# Fitting a nanobody to WDR55, side chain by side chain

A single arginine stood out at this site, the only one among a crowd of aspartates and glutamates. It belonged to our target, WD repeat-containing protein 55 (WDR55) from Arabidopsis thaliana. Every structure and outcome that follows was predicted by computation, and none was measured.

The target sequence: MEIDLGANAFGIDFHPSTNLVAAGLIDGHLHLYRYDSDSSLVRERKVRAHKESCRAVRFIDDGQRIVTASADCSILATDVETGAQVAHLENAHEDAVNTLINVTETTIASGDDKGCVKIWDTRQRSCSHEFNAHEDYISGMTFASDSMKLVVTSGDGTLSVCNLRTSKVQSQSEFSEDELLSVVIMKNGRKVICGTQNGTLLLYSWGFFKDCSDRFVDLAPNSVDALLKLDEDRLITGCDNGIISLVGILPNRIIQPIGSHDYPIEDLALSHDKKFLGSTAHDSMLKLWNLEEILEGSNVNSGNASGAAEDSDSDNDGMDLDNDPSKSSKGSKRKTKSKANTLNATNNFFADL

The starting nanobody (VHH): DVQLVESGGGLVQPGGSLRLSCAASGFTFSRYYVGWFRQAPGKEREFIGAISYSGGSTYYAVSEKGRFTISRDNSKNTLYLQMNSLRPEDTAVYYCAAGKRYFSGYTYEYDYWGQGTLVTVSS

Predicted starting complex, target first:
Amino acid sequence: MEIDLGANAFGIDFHPSTNLVAAGLIDGHLHLYRYDSDSSLVRERKVRAHKESCRAVRFIDDGQRIVTASADCSILATDVETGAQVAHLENAHEDAVNTLINVTETTIASGDDKGCVKIWDTRQRSCSHEFNAHEDYISGMTFASDSMKLVVTSGDGTLSVCNLRTSKVQSQSEFSEDELLSVVIMKNGRKVICGTQNGTLLLYSWGFFKDCSDRFVDLAPNSVDALLKLDEDRLITGCDNGIISLVGILPNRIIQPIGSHDYPIEDLALSHDKKFLGSTAHDSMLKLWNLEEILEGSNVNSGNASGAAEDSDSDNDGMDLDNDPSKSSKGSKRKTKSKANTLNATNNFFADL
Amino acid sequence: DVQLVESGGGLVQPGGSLRLSCAASGFTFSRYYVGWFRQAPGKEREFIGAISYSGGSTYYAVSEKGRFTISRDNSKNTLYLQMNSLRPEDTAVYYCAAGKRYFSGYTYEYDYWGQGTLVTVSS
């Protein structure tokens, strides 16, 4: 199911317990949509949240409020039921705010266009931590709750690990030769996966962040702007060629296509029940993909997708000194068999990727 | 050290066509999305369209659909704007711009700007 937002969305997030999805738009608006399994996707609310692009959106307080971040350097909290402004941090950052994530029930992290990361207490509405490890925009963040460590990626081509217990940058990687655009934690906290501008996935072993331990280069040479963890062995990629794929990690392989937009993918998210994948792209579209149908329907031909035979790294379990599991995203399942047929070929996905 | 230089502007009759070029130097062109803007006398700068890093996707302002085509050649570090069916209201200074991360139509999303080339559509 899909809807034209009327403008590009930079961020989406799903309500934690109901059938709502929020989108932050390039024109500074916040939209709320209600959806159901019958392909109904209806705008429930439109809020003029920011005077410049709304670059990130996250539900907080069990879905009672939405936090948005903007190119106007502000962070805003909006009441979901009424649409009213609850809090406004006009100068949250000195630069445009690109990213938000939930850290704990009462804390969020924000990253800006110049490399500053801040941790906010949502009840006191105050900054509790600030990290300045990066020299270019913050592109992605993910949180390891057991160790209280924030993993941050940047356009400066490095990954950093910020320790919230000590308030210090604990580690920073060497320059990876490319911009890092997206990040997830997988393999029960043992691996950190980064998407790059040239289409390579970089795999870091937890605790050994100086250099990556493996590279997955079989994707098309298109930037990986979005990564979403499905489970501990599989992730979903969104690329600037508009293709959304299910990808296996260790063994590294492209499992199947999920869906596509005609334009670059901007963001991906999973619904609270993991039945739907939400995607946004530079086509002003919000698309919801039914993962139960997509992943259930294509199991018969799994042997035909054996082109991903590379066994890149199988010895990672004995090396992690920080043995903390990741909580970053919830696993979900999805296929888009009809999109593969439209492209007229499972072969096109295998050959061109 | 970073430069964007537009060329190809000039006088053209209504209904005519014109191709603008933008030569880039001093940065890794293939890692930037690039776009075209214009500014008519007495008006604010207006977004025309932009093209992705690889050239695989284009985004146009709704008002410019169908008449203008954006393309890029990363091997030559050059951005192009093909303008067809030109009208007197297309008279403006045309600018190219490059941005790193947010593929958009907003001027604050672009890091580098050219000096502009004048297009005059007049009978």

Residues were numbered sequentially along each chain, without an antibody scheme. In each trial, a script mutated the running best, mostly in its binding loops, CDR1 to CDR3. The starting nanobody could not be placed on the target with confidence.

## Trial 1: Y53R and G99Q

With Y53R in CDR2 and G99Q in CDR3, the design ranked higher than the start. An aromatic ring became a flexible, positive side chain, and a glycine became a polar glutamine. Positive charge may have suited the acidic site, but neither design had a reliable pose to show it. Both mutations entered the running best.

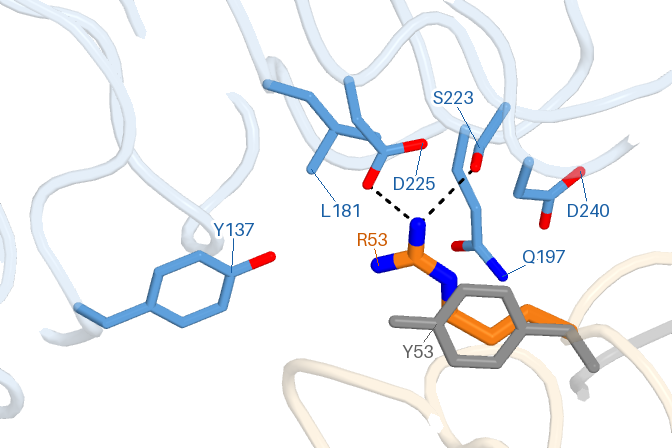
Y53R is shown with the old side chain in gray, the new one in orange and target residues, including Q197, D225 and D240, in blue. These views use one predicted model apiece and draw its polar contacts as dashes; a bond that most other predictions lack is treated as absent in the text.

## Trial 2: R53Y and Y110F

Reverting CDR2 with R53Y while making Y110F in CDR3 ranked lower than the running best. The binder gave up a positive charge and a hydroxyl group, but its placement remained too uncertain for contacts to explain the drop.

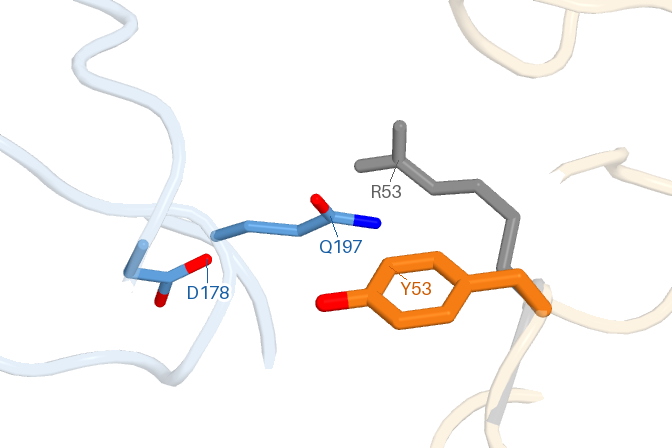
R53Y is shown near target D178 and Q197, with the old binder laid onto the new pose.

## Trial 3: R53Y and S104L

The same reversion, paired with S104L in CDR3, also ranked lower. A small polar serine became a hydrophobic leucine, with no trustworthy pose to tell us what either touched.

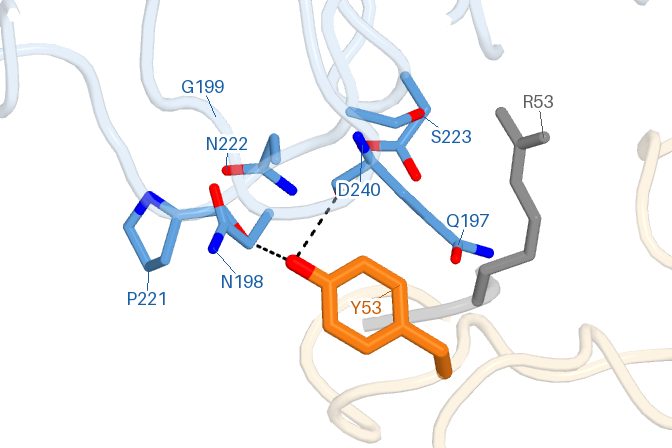
R53Y is shown among target residues including Q197, P221 and D240.

## Trial 4: Y33R and R53Y

Y33R in CDR1 together with R53Y gave a lower-ranking design. In effect, the arginine moved between loops while net charge stayed constant. The pose was still unresolved, but the result suggested that overall charge was not the whole story.

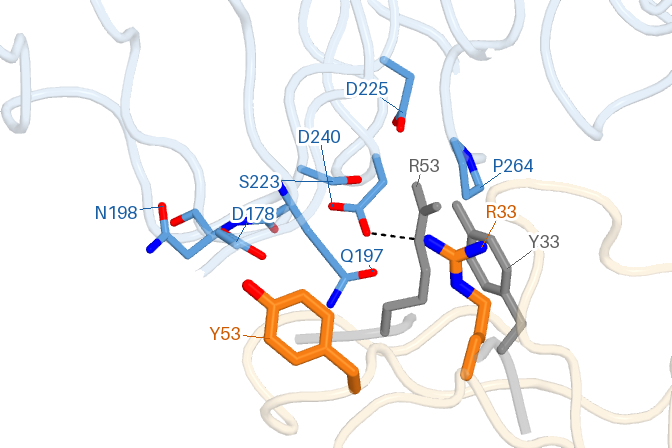
R53Y and Y33R are shown with target residues including Q197, D240 and P264.

## Trial 5: S30K and R53Y

S30K in CDR1, again with R53Y, ranked lower as well. The lysine replaced the lost charge, and again no dependable contacts emerged. Every reversion had now fallen behind, which pointed to a preference for arginine over tyrosine at binder position 53, although that change was never tested alone.

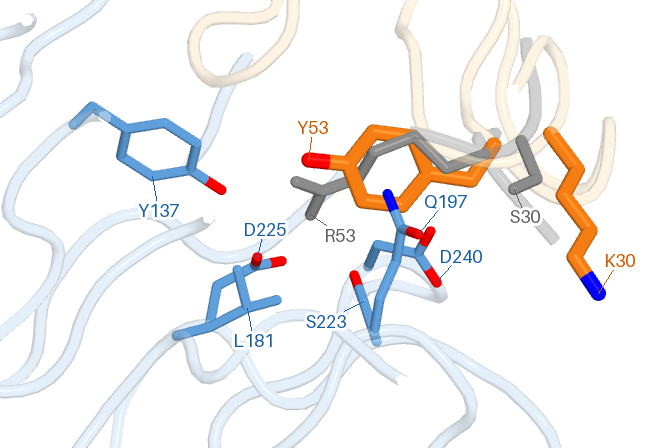
R53Y and S30K are shown with target residues including Y137, Q197 and D240.

## Trial 6: G35S, S54T, K100R, S104I and T107P

This trial combined G35S in CDR1, S54T in CDR2, and K100R, S104I and T107P in CDR3. It ranked far higher and became the running best.

Now we had a confident pose to read. Binder R100 formed salt bridges with target D136 and E179 and lay against target Y137, a setting suited to arginine's broad, flat charged group. Binder I104 nestled against target Y263, P264 and H282, offering hydrocarbon to their rings, while its backbone hydrogen-bonded to that histidine. Binder T54 touched target N198 and hydrogen-bonded to the backbone of target P221.

The binder's S35 and P107 made no lasting contact, though they may have stiffened their loops. Because the mutations arrived together, none could claim the gain alone.

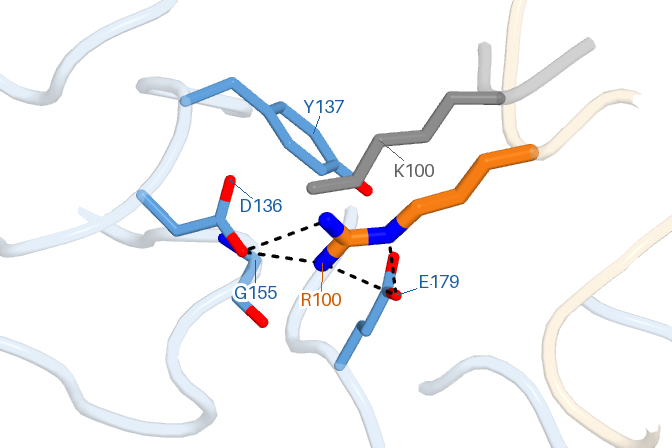
K100R is shown with target D136, Y137, G155 and E179.

## Trial 7: G55Y and Y108S

G55Y in CDR2 and Y108S in CDR3 ranked far lower. The new tyrosine reached target P221 and N222, where glycine had made no steady contact, while the serine lost the old ring's packing against target I26. Elsewhere, binder R31, R100 and F103 lost their packing against target E179, Y137 and A9, respectively. Perhaps bulk in place of glycine disturbed the wider fit, so the added contacts came at a price.

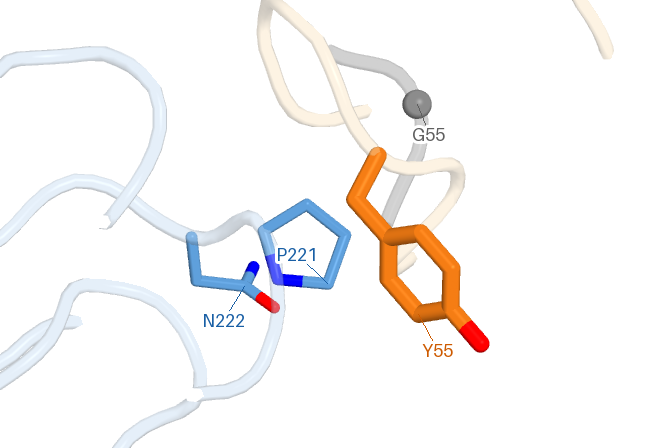
G55Y is shown with target P221 and N222.

## Trial 8: R101I, Y102W and Y108I

With R101I, Y102W and Y108I, all in CDR3, the design ranked far lower. Consider what was removed. Binder R101 had formed a salt bridge with target D113 and leaned on target Y137. Binder Y102 had rested against target F10 and R55, that lone arginine, and hydrogen-bonded to target R55 and D113. Binder Y108 had covered target I26.

Afterward, the nanobody could no longer be placed reliably. A plausible reading was that more hydrophobic side chains could not sustain this polar network.

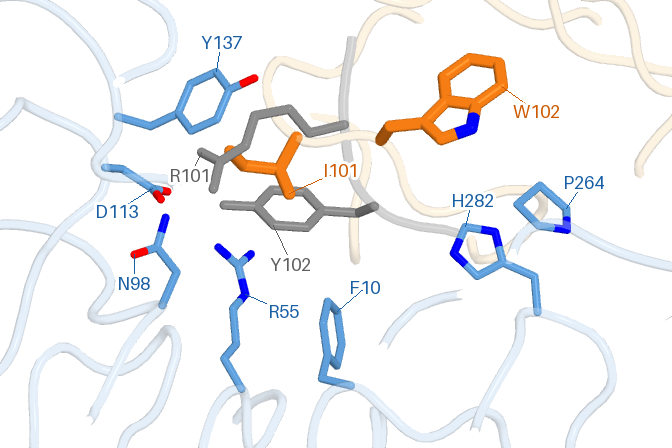
R101I and Y102W are shown with target residues including F10, R55, D113 and Y137.

## Trial 9: R31K, Y102W and Y108S

R31K in CDR1, with Y102W and Y108S in CDR3, likewise ranked far lower. Binder K31 lost the arginine's contacts with target E179 and Q197, and binder S108 only grazed target I26. Binder W102, larger and lacking tyrosine's hydroxyl, left target F10, R55 and D113 for target H282.

The nanobody settled differently. New salt bridges joined binder R53 to target E179 and binder E109 to target R55. However, binder R101 approached the like charge of target R55, and binder Y33 came away from target D240 and P264. Suspicion fell on Y102W, shared with the previous trial but never isolated.

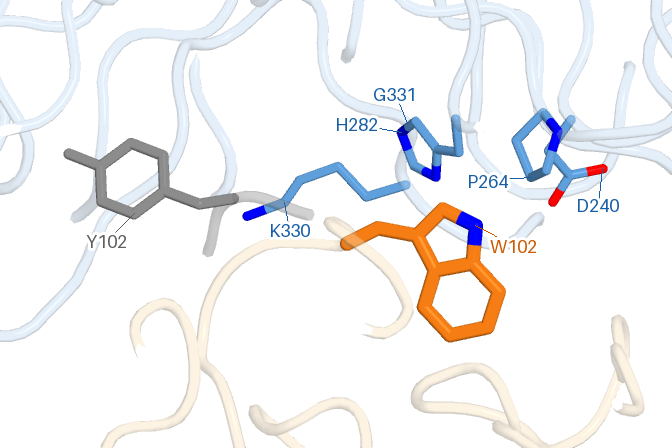
Y102W is shown near target residues including D240, P264 and H282, with the old binder laid onto the new pose.

## Trial 10: R31K, Y33W, V62D, Y108S and E109Y

R31K and Y33W in CDR1, V62D in the framework, and Y108S and E109Y in CDR3 together ranked higher, and all passed into the running best.

In the adjusted pose, binder K31 traded the arginine's contacts with target E179 and Q197 for a hydrogen bond to the backbone of target E177. Binder W33 laid a larger ring against target D240 and P264, without tyrosine's hydrogen bond to the aspartate. Binder D62 lost valine's faint touch on target Y263. Packing also lapsed between binder I104 and target H282, and between binder Y106 and target N8.

Binder S108 let go of target I26, but binder Y109 now met that hydrophobic residue with a ring in place of a glutamate, which may have compensated. Notice that R31K and Y108S had both appeared in designs that ranked far lower. A group's result did not settle the worth of each member.

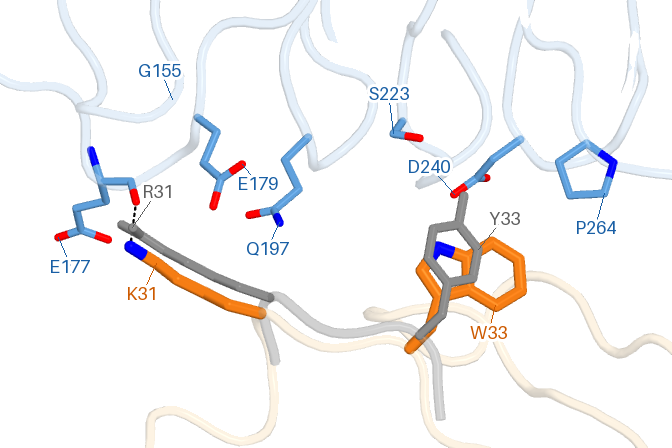
Y33W and R31K are shown with target residues including E177, E179, D240 and P264.

## Trial 11: S30N and I104V

S30N in CDR1 and I104V in CDR3 produced a design that ranked far lower. Binder N30 gained a backbone hydrogen bond to target Q197, where serine had no steady partner. Binder V104 abandoned target Y263 and H282 for target I26.

As the pose moved, new contacts appeared, including a salt bridge from binder R53 to target D225. But binder T54 lost its bond to target P221, and binder Y102 lost its hold on target R55. Trimming the isoleucine may have unseated CDR3, although S30N could have contributed.

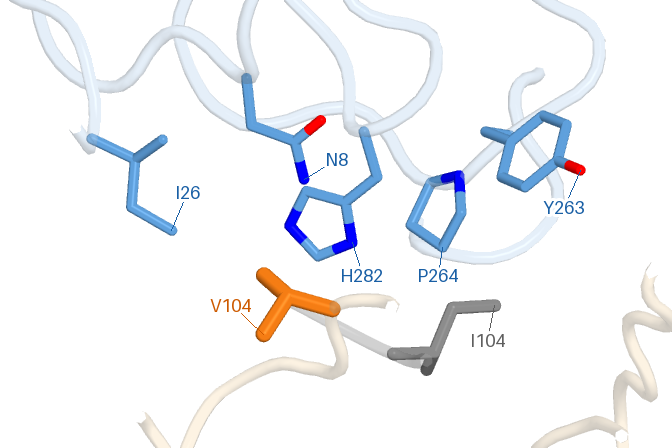
I104V is shown with target N8, I26, Y263, P264 and H282.

## Trial 12: R53Q

On its own, R53Q in CDR2 ranked about level with the running best and was not kept. Glutamine still lay against target Q197 but lost the salt bridge to target D240. Meanwhile, binder S30, G56 and S57 gained hydrogen bonds to target Q197, N222 and D240, respectively, possibly offsetting the loss. Taken with the earlier reversions, this suggested that a flexible polar side chain suited the position, with or without a charge.

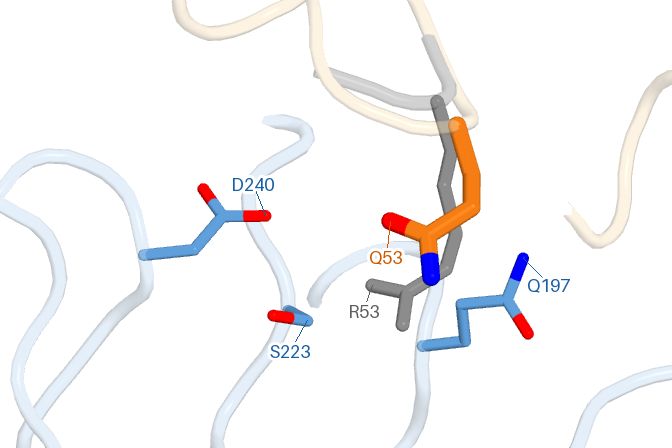
R53Q is shown with target Q197, S223 and D240.

## Trial 13: I104L

The single CDR3 mutation I104L ranked lower. The backbone hydrogen bond to target H282 survived, but the binder shifted, and the side chain's packing moved from target Y263 to P264. Leucine and isoleucine differ only in where they branch, so shape appeared to matter here beyond hydrophobicity.

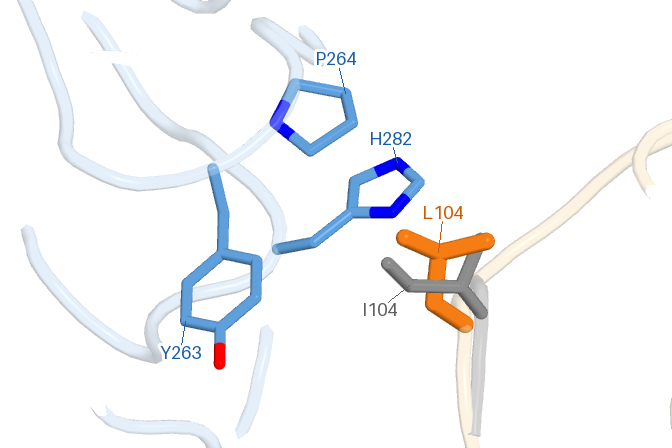
I104L is shown with target Y263, P264 and H282.

## Trial 14: D62V and K65E

The framework mutations D62V and K65E left the rank essentially unchanged, and the running best stood. Neither position held a steady target contact before or after, which probably explained the tolerance. Binder I104 regained packing against target P264 and H282, and binder Y106 against target N8, without evident benefit.

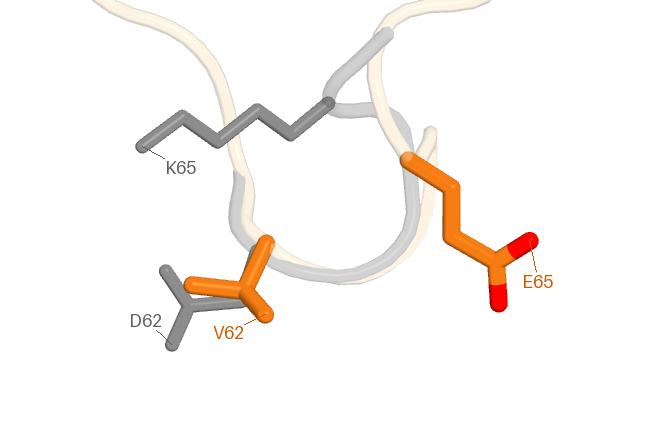
D62V and K65E are shown, with no target residue close enough to be drawn.

## Trial 15: R100H

Making R100H alone in CDR3 gave a lower rank. Arginine's salt bridges to target D136 and E179 gave way to a hydrogen bond with the glutamate. Histidine, shorter and mostly neutral, presumably could not span this acidic pair. Gains elsewhere, including a hydrogen bond from binder W33 to target D240, did not make up the difference.

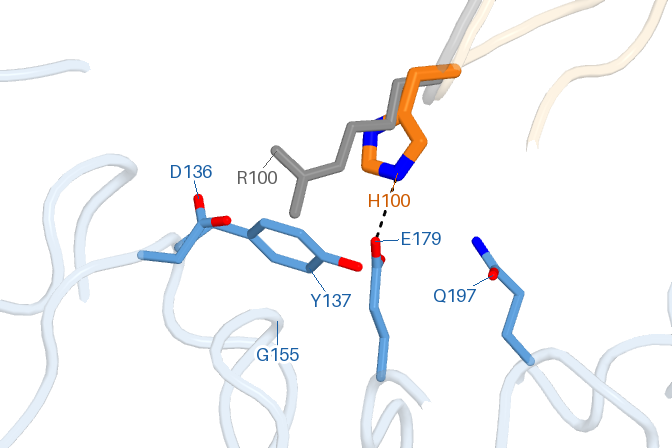
R100H is shown with target residues including D136, Y137 and E179.

## What the predictions favored for WDR55

The overall best came from trial 10 and ranked far higher than the start, with a confidently predicted interface. It carried R31K, Y33W, G35S, Y53R, S54T, V62D, G99Q, K100R, S104I, T107P, Y108S and E109Y.

Its sequence: DVQLVESGGGLVQPGGSLRLSCAASGFTFSKYWVSWFRQAPGKEREFIGAISRTGGSTYYADSEKGRFTISRDNSKNTLYLQMNSLRPEDTAVYYCAAQRRYFIGYPSYYDYWGQGTLVTVSS

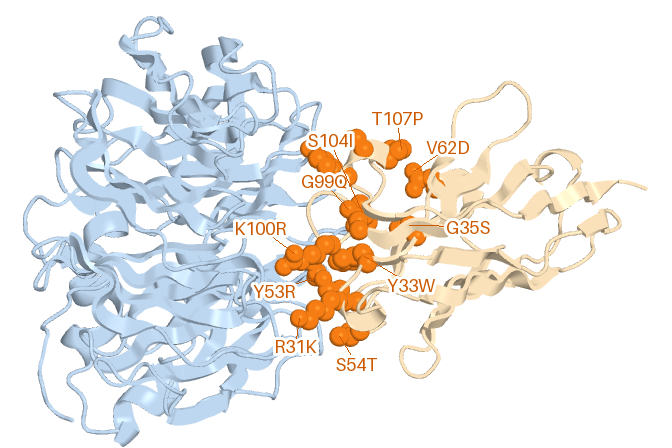
The whole final complex is shown with the target in pale blue, the binder in pale orange and the side chains that differ from the start as orange spheres.

So what did this target want? CDR3 carried much of the modelled interface, and single mutations spoke most clearly there. The predictions favored arginine at binder position 100, bridging target D136 and E179, and isoleucine at 104, against target Y263. Grouped mutations supported keeping binder R101 paired with target D113, despite the like charge of nearby target R55, and binder Y102 bonded to both. The binder's aromatic F103, Y106 and Y109 gathered around target I26.

From the other loops, binder W33 and Y59 set rings against target P264, while the polar K31, T54 and S57 hydrogen-bonded to target E177, P221 and N222, respectively, though none was tested alone. Binder position 53 accepted arginine or glutamine, and framework positions 62 and 65 tolerated the changes tried.

The predictions disfavored histidine at binder position 100 and leucine at 104. Less certainly, they argued against tyrosine at 53 or 55, isoleucine at 101, tryptophan at 102 and valine at 104. Above all, they favored a CDR3 with long positive side chains at the target's acids, a closely fitted hydrophobic residue, and a tyrosine beside that lone arginine.